Interviewer: The target is the addiction module toxin RelE from Muribaculaceae.

Target sequence: MDEYHLCPLDDIGNPKYEFYFLYKNGRCFCKEFIDSLQQKSDIDELAELLAIMGKVDNNNLPQSKYRHITGGKRDRKDVYEFKTKHLRLYAIKKEPDNYLVVAGYKKGQDKDIAKVFRHFNYIPDRIAIKDESDEVEAGKDSGSDDVK

Starting minibinder: DKSLFEKIYEAYKKGMRGTITVQILFKREGVNINDRNATVVLLLAKYKLRYEKKGKLSKEEKKKVKKFLRMLKKLSKEHPIYEELYENFKKIL

Modelled complex:
């Protein structure tokens, strides 16, 4: 059985929407994607993505930056793409005012968007919110804890 | 010209809380930091702000800060920029 939780995406100041990282079984594919970015230009585009997400207000952004992903009768109808020249982030819009960021990739890699949707086809209606900093602060290293 | 420590802590005092923003600031200095280590940096910024407001940290808070500083010290073996952060955050002990 798959387990899900949310962590706030505190990098985005949007006056209308809340953004969360969506974790599946303790993994956040979006954070793994972001951690994998090595080039300064990728990081500059990541900053551009955050700015785009901070400006979304329904359909007030051009399709080149923000679009609703649709496809066939089996696809989720609530998936949105935020994009720059080379980077893509995917979120599920959870009504009324939430985006659950689920994954990312670079343009030109052979990524199957339908595979992304199938990975998150069945998300619970209620998803616990966790604060990642509370987990790090409370946790102990797996080795000998220095209690001296 | 502001150091990376100054950029992070001044942003934190103004409300910055996001690990992606920390990762962006590090990469602009030429250093890749992952989400977990960016969280450690934000936690150290939290305890520095508490120290500035209270004048000192409790024994329990100092124990947590020492834990996070050990993590930065290990990272300084990889990149000297972590030594700058270590030396500045250590001052709150």
């Amino acid at each position: 059985m798959d387990e899900y939780h949310l962590c706030p995406l505190d990098d985005i100041g949007n006056p209308k929407y809340e953004f969360y990282f969506l974790y599946k079984n303790g993994r956040c594919f979006c954070k793994e994607f972001i951690d994998s970015l090595q080039q300064k230009s990728d990081i500059d585009e990541l900053a551009e993505l955050l700015a785009i997400m901070g400006k979304v207000d329904n359909n007030n952004l051009p399709q080149s930056k923000y679009r609703h992903i649709t496809g066939g009768k089996r696809d989720r109808k609530d998936v949105y793409e935020f994009k720059t020249k080379h980077l893509r982030l995917y979120a599920i819009k959870k009504e009324p005012d939430n985006y659950l960021v689920v994954a990312g990739y670079k343009k030109g890699q052979d990524k199957d968007i339908a595979k992304v949707f199938r990975h998150f086809n069945y998300i619970p209606d209620r998803i616990a919110i966790k604060d990642e900093s509370d987990e790090v602060e409370a946790g102990k290293d797996s080795g000998s804890d220095d209690v001296k | 010209d502001k150091s990376l420590f100054e950029k992070i802590y001044e942003a934190y005092k103004k409300g910055m809380r996001g690990t992606i923003t920390v990762q962006i600031l590090f990469k602009r200095e030429g250093v890749n930091i992952n989400d977990r280590n960016a969280t450690v940096v934000l936690l150290l910024a939290k305890y520095k702000l508490r120290y500035e407001k209270k004048g000192k940290l409790s024994k329990e808070e100092k124990k947590k800060v020492k834990k996070f500083l050990r993590m930065l010290k290990k990272l300084s073996k990889e990149h000297p920029i972590y030594e700058e952060l270590y030396e500045n955050f250590k001052k709150i002990l």

Designer: Every structure and effect here comes from computational prediction, with no experiment to confirm it.

Interviewer: How would you classify the effect of G18A on affinity: enhancing, neutral or detrimental?

Designer: Strongly detrimental, by prediction. Binder Gly18 sits in a loop, grazing target Asp10 and Asp11. Alanine presses against that Asp11 and bonds to it through the backbone, but binder Ile20 and Thr21 lose their own backbone hydrogen bonds to it. Even a methyl group seems to disturb this close fit, and the edit is dropped.

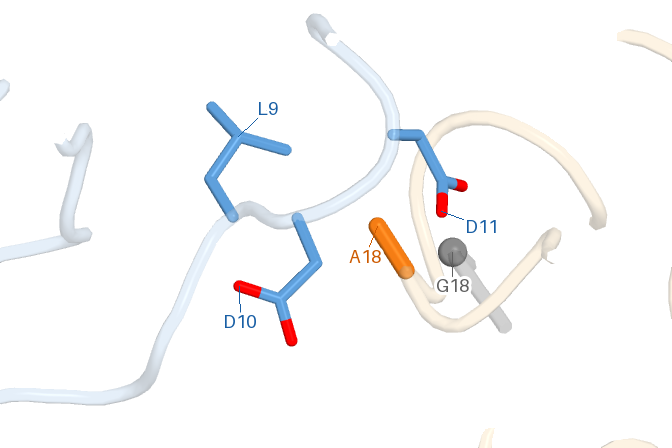
G18A, with the old residue in gray, the new in orange and target Leu9, Asp10 and Asp11 in blue. Only one of the repeated predictions is pictured each time, with dashes for its possible hydrogen bonds; some don't hold up in repeat predictions, and the text doesn't count them.

Interviewer: How does M16L/A45I compare with the parent sequence, the best design so far?

Designer: It probably outperforms it, and becomes the parent sequence. Binder Met16 has no stable contact, whereas leucine rests on target Asp11 and Ile12. Binder Arg17 and Gly18 also gain backbone hydrogen bonds to the backbone of target Asp10. Position 45, in helix 3, stays off the interface. A better seated loop is plausible, but neither edit is tested alone.

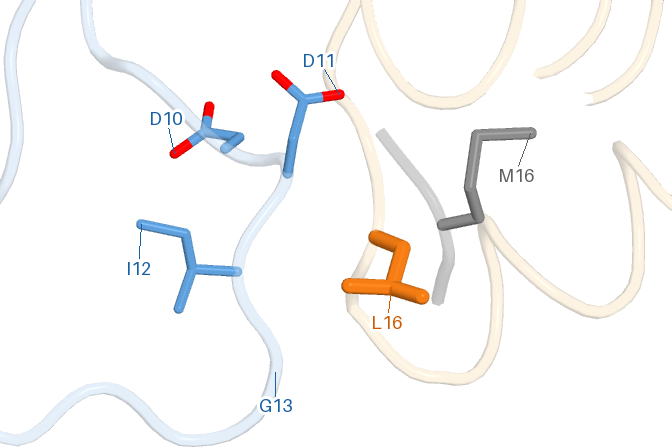
M16L beside target Asp10, Asp11, Ile12 and Gly13.

Interviewer: Before G18H/I20N goes on an order sheet, does it hurt binding?

Designer: Yes, predicted binding suffers badly, and the pair is dropped. In the parent sequence, Ile20 of helix 2 fills a hydrophobic patch including target Leu9, Phe21, Ile34 and Leu50. The variant has no reliable placement. Polar asparagine may suit that patch poorly, and histidine may crowd the loop.

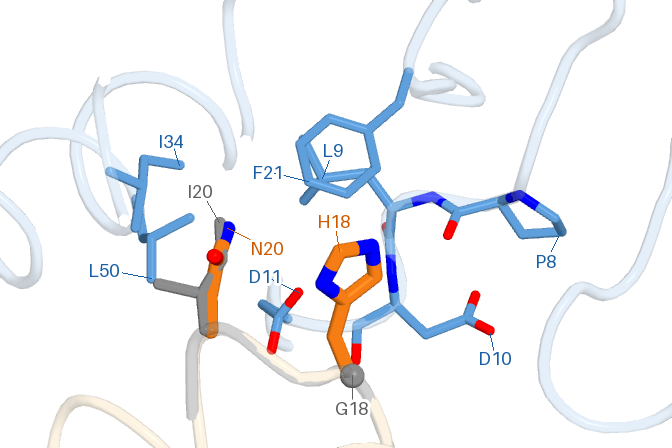
G18H/I20N laid onto the parent sequence's pose, near target Asp10, Asp11, Phe21 and Ile34.

Interviewer: Is I24R/L43F predicted to bind more strongly?

Designer: No, it is predicted to bind more weakly, so neither edit stays. Arginine keeps binder Ile24's contacts with target Ile43 and Ala47, but brings charge to a nonpolar surface. In helix 3, phenylalanine keeps target Ser133 while giving up Val136 and Glu137. Binder Lys46 and Lys64 also lose their salt bridges to that glutamate.

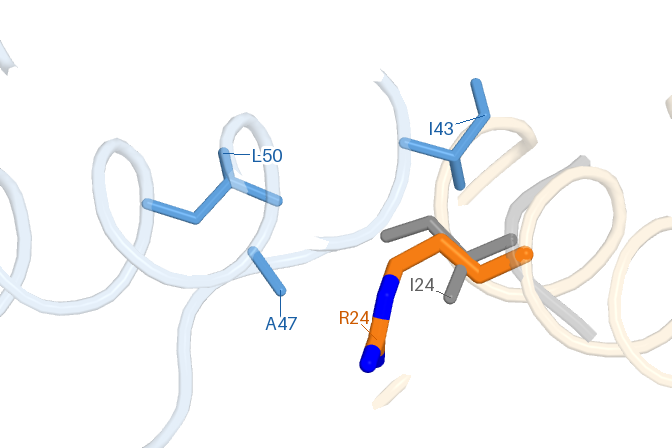
I24R beside target Ile43, Ala47 and Leu50.

Interviewer: Relative to the parent sequence, is G18Y/K27S tighter or looser?

Designer: Much looser in the prediction, and it is discarded. No dependable pose emerges, so I can only infer causes. Tyrosine may not fit where binder Gly18 meets target Asp10, and serine is probably too short to replace binder Lys27's bond to the backbone of target Gln38.

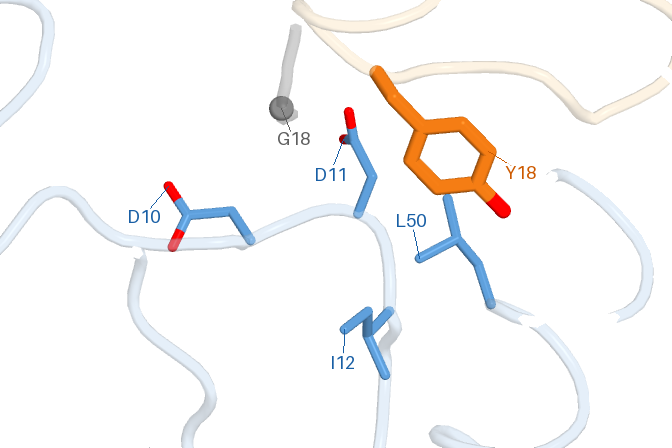
G18Y beside target Asp10, Asp11, Ile12 and Leu50.

Interviewer: Is I24W/N34D enhancing, neutral or detrimental?

Designer: Detrimental, as modelled, so the parent sequence stands. Tryptophan adds target Leu46 and Leu50 to position 24's contacts, but the binder shifts and its Ile20 loses those same residues. The large ring may be displacing a neighbor. Binder loop position 34 loses only a faint touch on target Asp35.

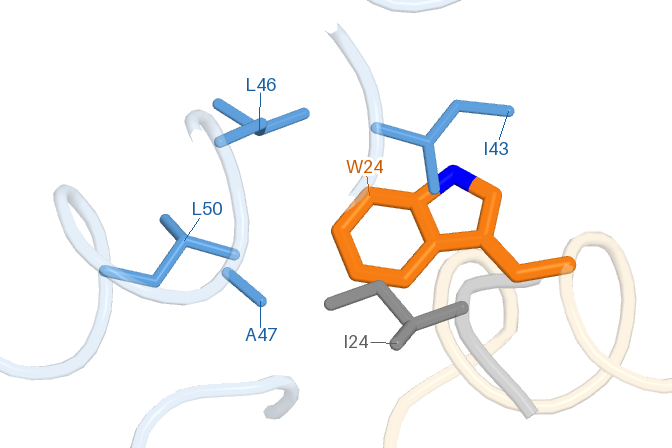
I24W beside target Ile43, Leu46, Ala47 and Leu50.

Interviewer: How does T39N measure up against the parent sequence?

Designer: It probably matches it, and is not kept. This helix 3 position trades target Ser133 for Val136, while binder Lys46 loses its salt bridge to target Glu137 at no evident cost.

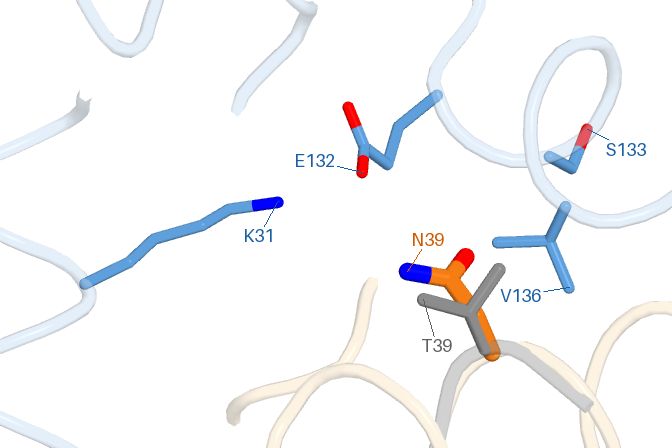
T39N near target Glu132, Ser133 and Val136.

Interviewer: Does L43F/R50Q hurt binding?

Designer: No, it is predicted to be essentially neutral, and the parent sequence stays. Phenylalanine leaves target Val136 and Glu137 for Asp131 and Glu132, keeping Ser133. Binder position 50 has no lasting contact either way. Since L43F is tolerated here, I24R is the likelier cause of the earlier setback.

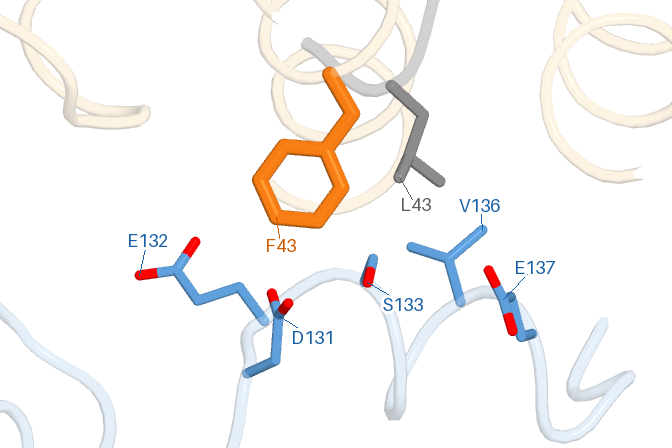
L43F near target Asp131, Glu132, Ser133, Val136 and Glu137.

Interviewer: Should we expect G18S/Y47A to bind more strongly?

Designer: No, it is expected to bind far more weakly, and is dropped. Serine bonds to target Asp11, but the pose moves and the loop's backbone pairing with target Asp10 disappears. Alanine also removes binder Tyr47's hydrogen bond and packing with target Glu137. Either could matter, though the loop disruption recalls G18A.

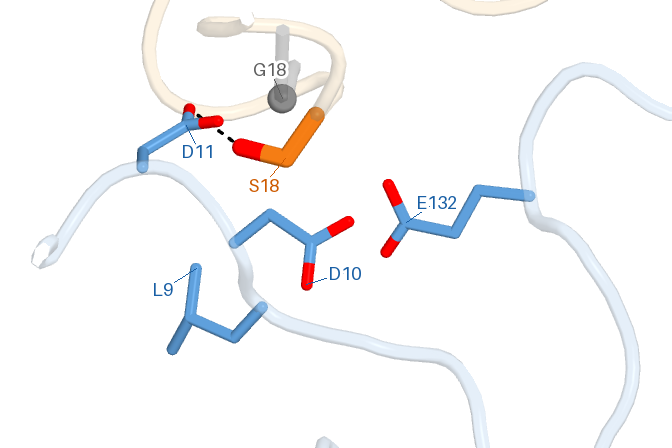
G18S beside target Leu9, Asp10 and Asp11.

Interviewer: Is R36K/F68Y a tighter or a looser binder?

Designer: Neither; predicted affinity matches the parent sequence, which stays. In helix 4, tyrosine keeps binder Phe68's contact with target Val136 and hydrogen bonds to target Glu137. Binder Leu43 and Lys46 lose contacts with that glutamate, perhaps cancelling the gain. Binder position 36 hardly engages before or after.

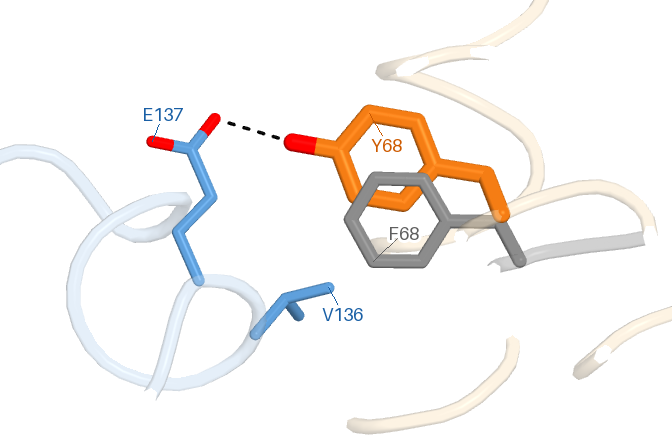
F68Y beside target Val136 and Glu137.

Interviewer: How would you classify T19I?

Designer: Enhancing, by prediction, and it joins the parent sequence. At this spot early in helix 2, both threonine and isoleucine only brush target Asp11 and Lys31. Nearby, binder Ile20 gains target Lys31 but loses Leu46 and Leu50, binder Ile24 picks up target Leu46, and binder Lys27 bonds to the backbone of target Ile34. The helix may settle differently, but the edit's own contacts don't explain the gain.

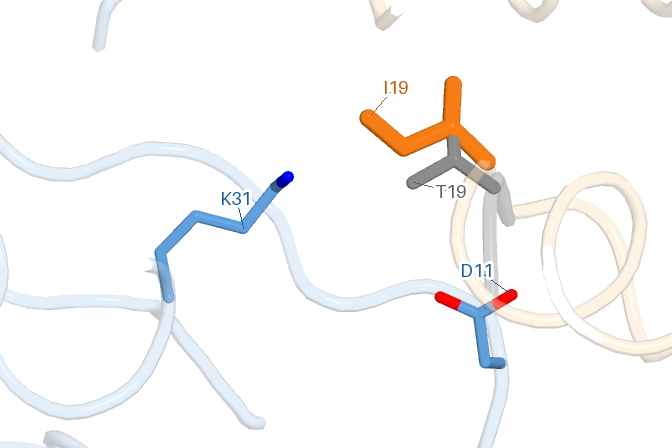
T19I near target Asp11 and Lys31.

Interviewer: How does L16M/R28Y compare with this parent sequence?

Designer: It probably performs equally, and is not adopted. Binder position 16 moves from target Ile12 to Asp11. In helix 2, tyrosine replaces binder Arg28's salt bridge to target Asp44 with a hydrogen bond and leans on target Lys40 and Ile43. This step looks like an even trade.

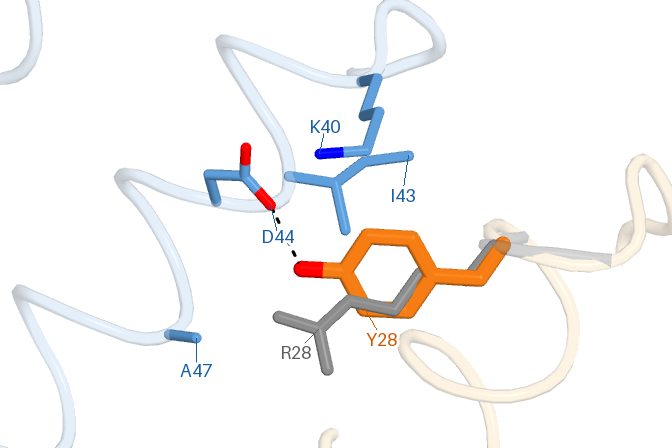
R28Y beside target Lys40, Ile43 and Asp44.

Interviewer: Would ordering L16E/T21I cost any binding?

Designer: No, the computed effect is essentially neutral, so nothing carries forward. Glutamate also moves from target Ile12 to Asp11. Isoleucine gives up binder Thr21's side-chain hydrogen bond to target Asp11, keeps the backbone one and reaches target Leu50. New packing may make up for the missing hydroxyl.

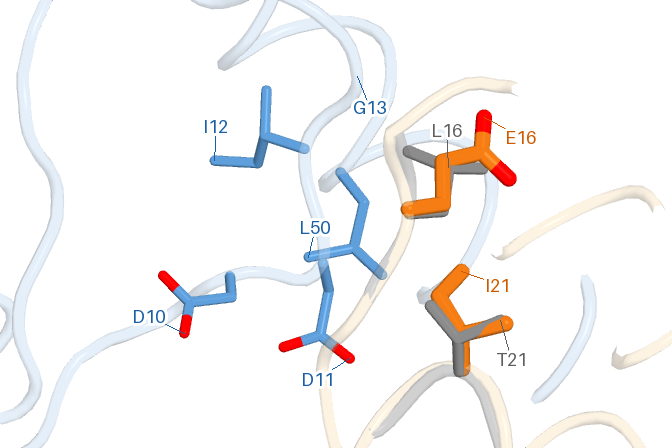
L16E/T21I near target Asp11, Ile12 and Leu50.

Interviewer: Is R36W predicted to bind more strongly?

Designer: No, it appears comparable in the prediction, and arginine stays. By this step, binder Arg36 in helix 3 forms salt bridges with target Glu132 and Asp141. Tryptophan loses both but lies against target Glu135, Val136 and Ser142, suggesting the charge is replaceable.

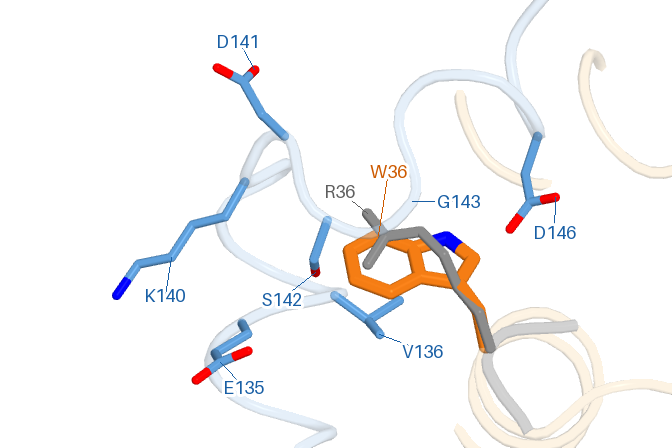
R36W near target Glu135, Val136, Asp141 and Ser142.

Interviewer: Is I24N/Y47F tighter or looser than the parent sequence?

Designer: Neither; modelled affinity is about the same, and the pair is left out. Asparagine keeps target Ile43 but loses Leu46 and Ala47. Phenylalanine, lacking a hydroxyl, loses the hydrogen bond to target Glu137 and only grazes it. That bond seems dispensable, and binder position 24 may tolerate a small polar residue better than a large one.

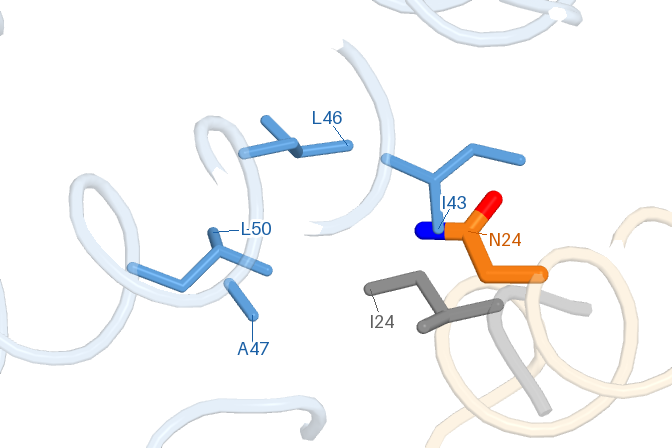
I24N beside target Ile43, Leu46 and Ala47.

Interviewer: Is I19Q/I20F enhancing, neutral or detrimental?

Designer: Strongly detrimental, as computed, and it is rejected. Glutamine, like the isoleucine it replaces, only skims the target. Phenylalanine still occupies the patch around target Phe21 and Ile34, but binder Arg17 and Gly18 lose their backbone pairing with target Asp10. The ring may pry the loop away, though losing the favorable binder Ile19 could also contribute.

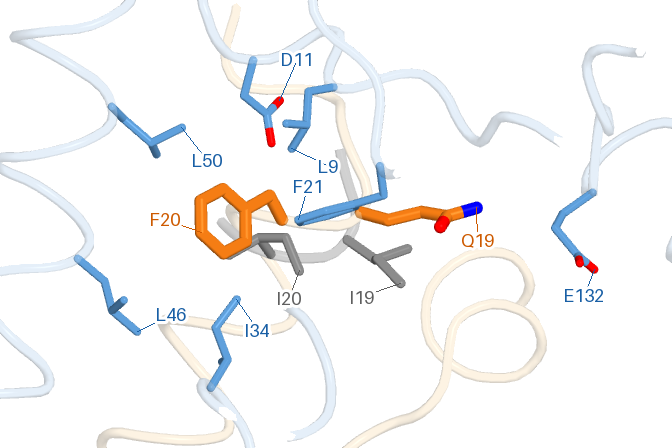
I19Q/I20F near target Leu9, Asp11, Phe21, Ile34 and Leu50.

Interviewer: How does K64R fare against the parent sequence?

Designer: It probably matches it, so lysine stays. Either positive side chain reaches from helix 4 to form a salt bridge with target Glu137. Binder Arg36 loses its bridge to target Glu132 without apparent penalty.

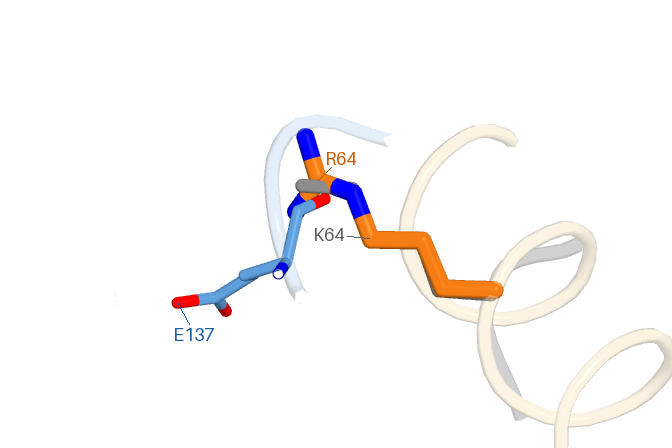
K64R beside target Glu137.

Interviewer: Which design comes out best overall?

Designer: The one carrying M16L/T19I/A45I. It is predicted to be far better than the start, with a confidently modelled interface.

Final sequence: DKSLFEKIYEAYKKGLRGIITVQILFKREGVNINDRNATVVLLLIKYKLRYEKKGKLSKEEKKKVKKFLRMLKKLSKEHPIYEELYENFKKIL

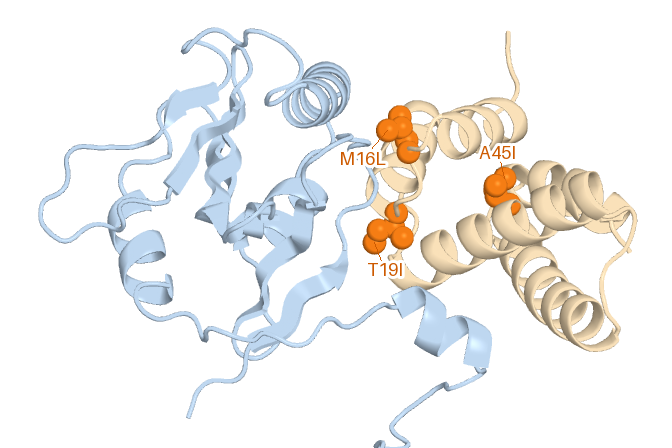
The final complex, with the target pale blue, the binder pale orange and the M16L/T19I/A45I side chains as orange spheres.

Interviewer: What does this target want from a binder?

Designer: The predictions favor a close backbone fit between binder positions 17 to 21 and target Asp10 and Asp11. Keep binder Gly18: every variant replacing it fares far worse, including alanine alone. They also favor isoleucine at 19, and at 20 against target Phe21 and Ile34, although the unfavorable asparagine and phenylalanine at 20 appear only alongside other edits. Binder Leu16 and Ile45 help as a pair.

Along helix 2, they favor a modestly sized residue at 24 facing target Ile43, with binder Lys27 reaching the target's backbone. Helices 3 and 4 cover target Val136 with Leu43 and Phe68 and offer Lys46 and Lys64 to target Glu137. That side tolerates several substitutions, though none that alters its contacts improves the prediction.

Above all, the predictions argue against a side chain at binder position 18, a polar or aromatic replacement at 20, and bulk at 24.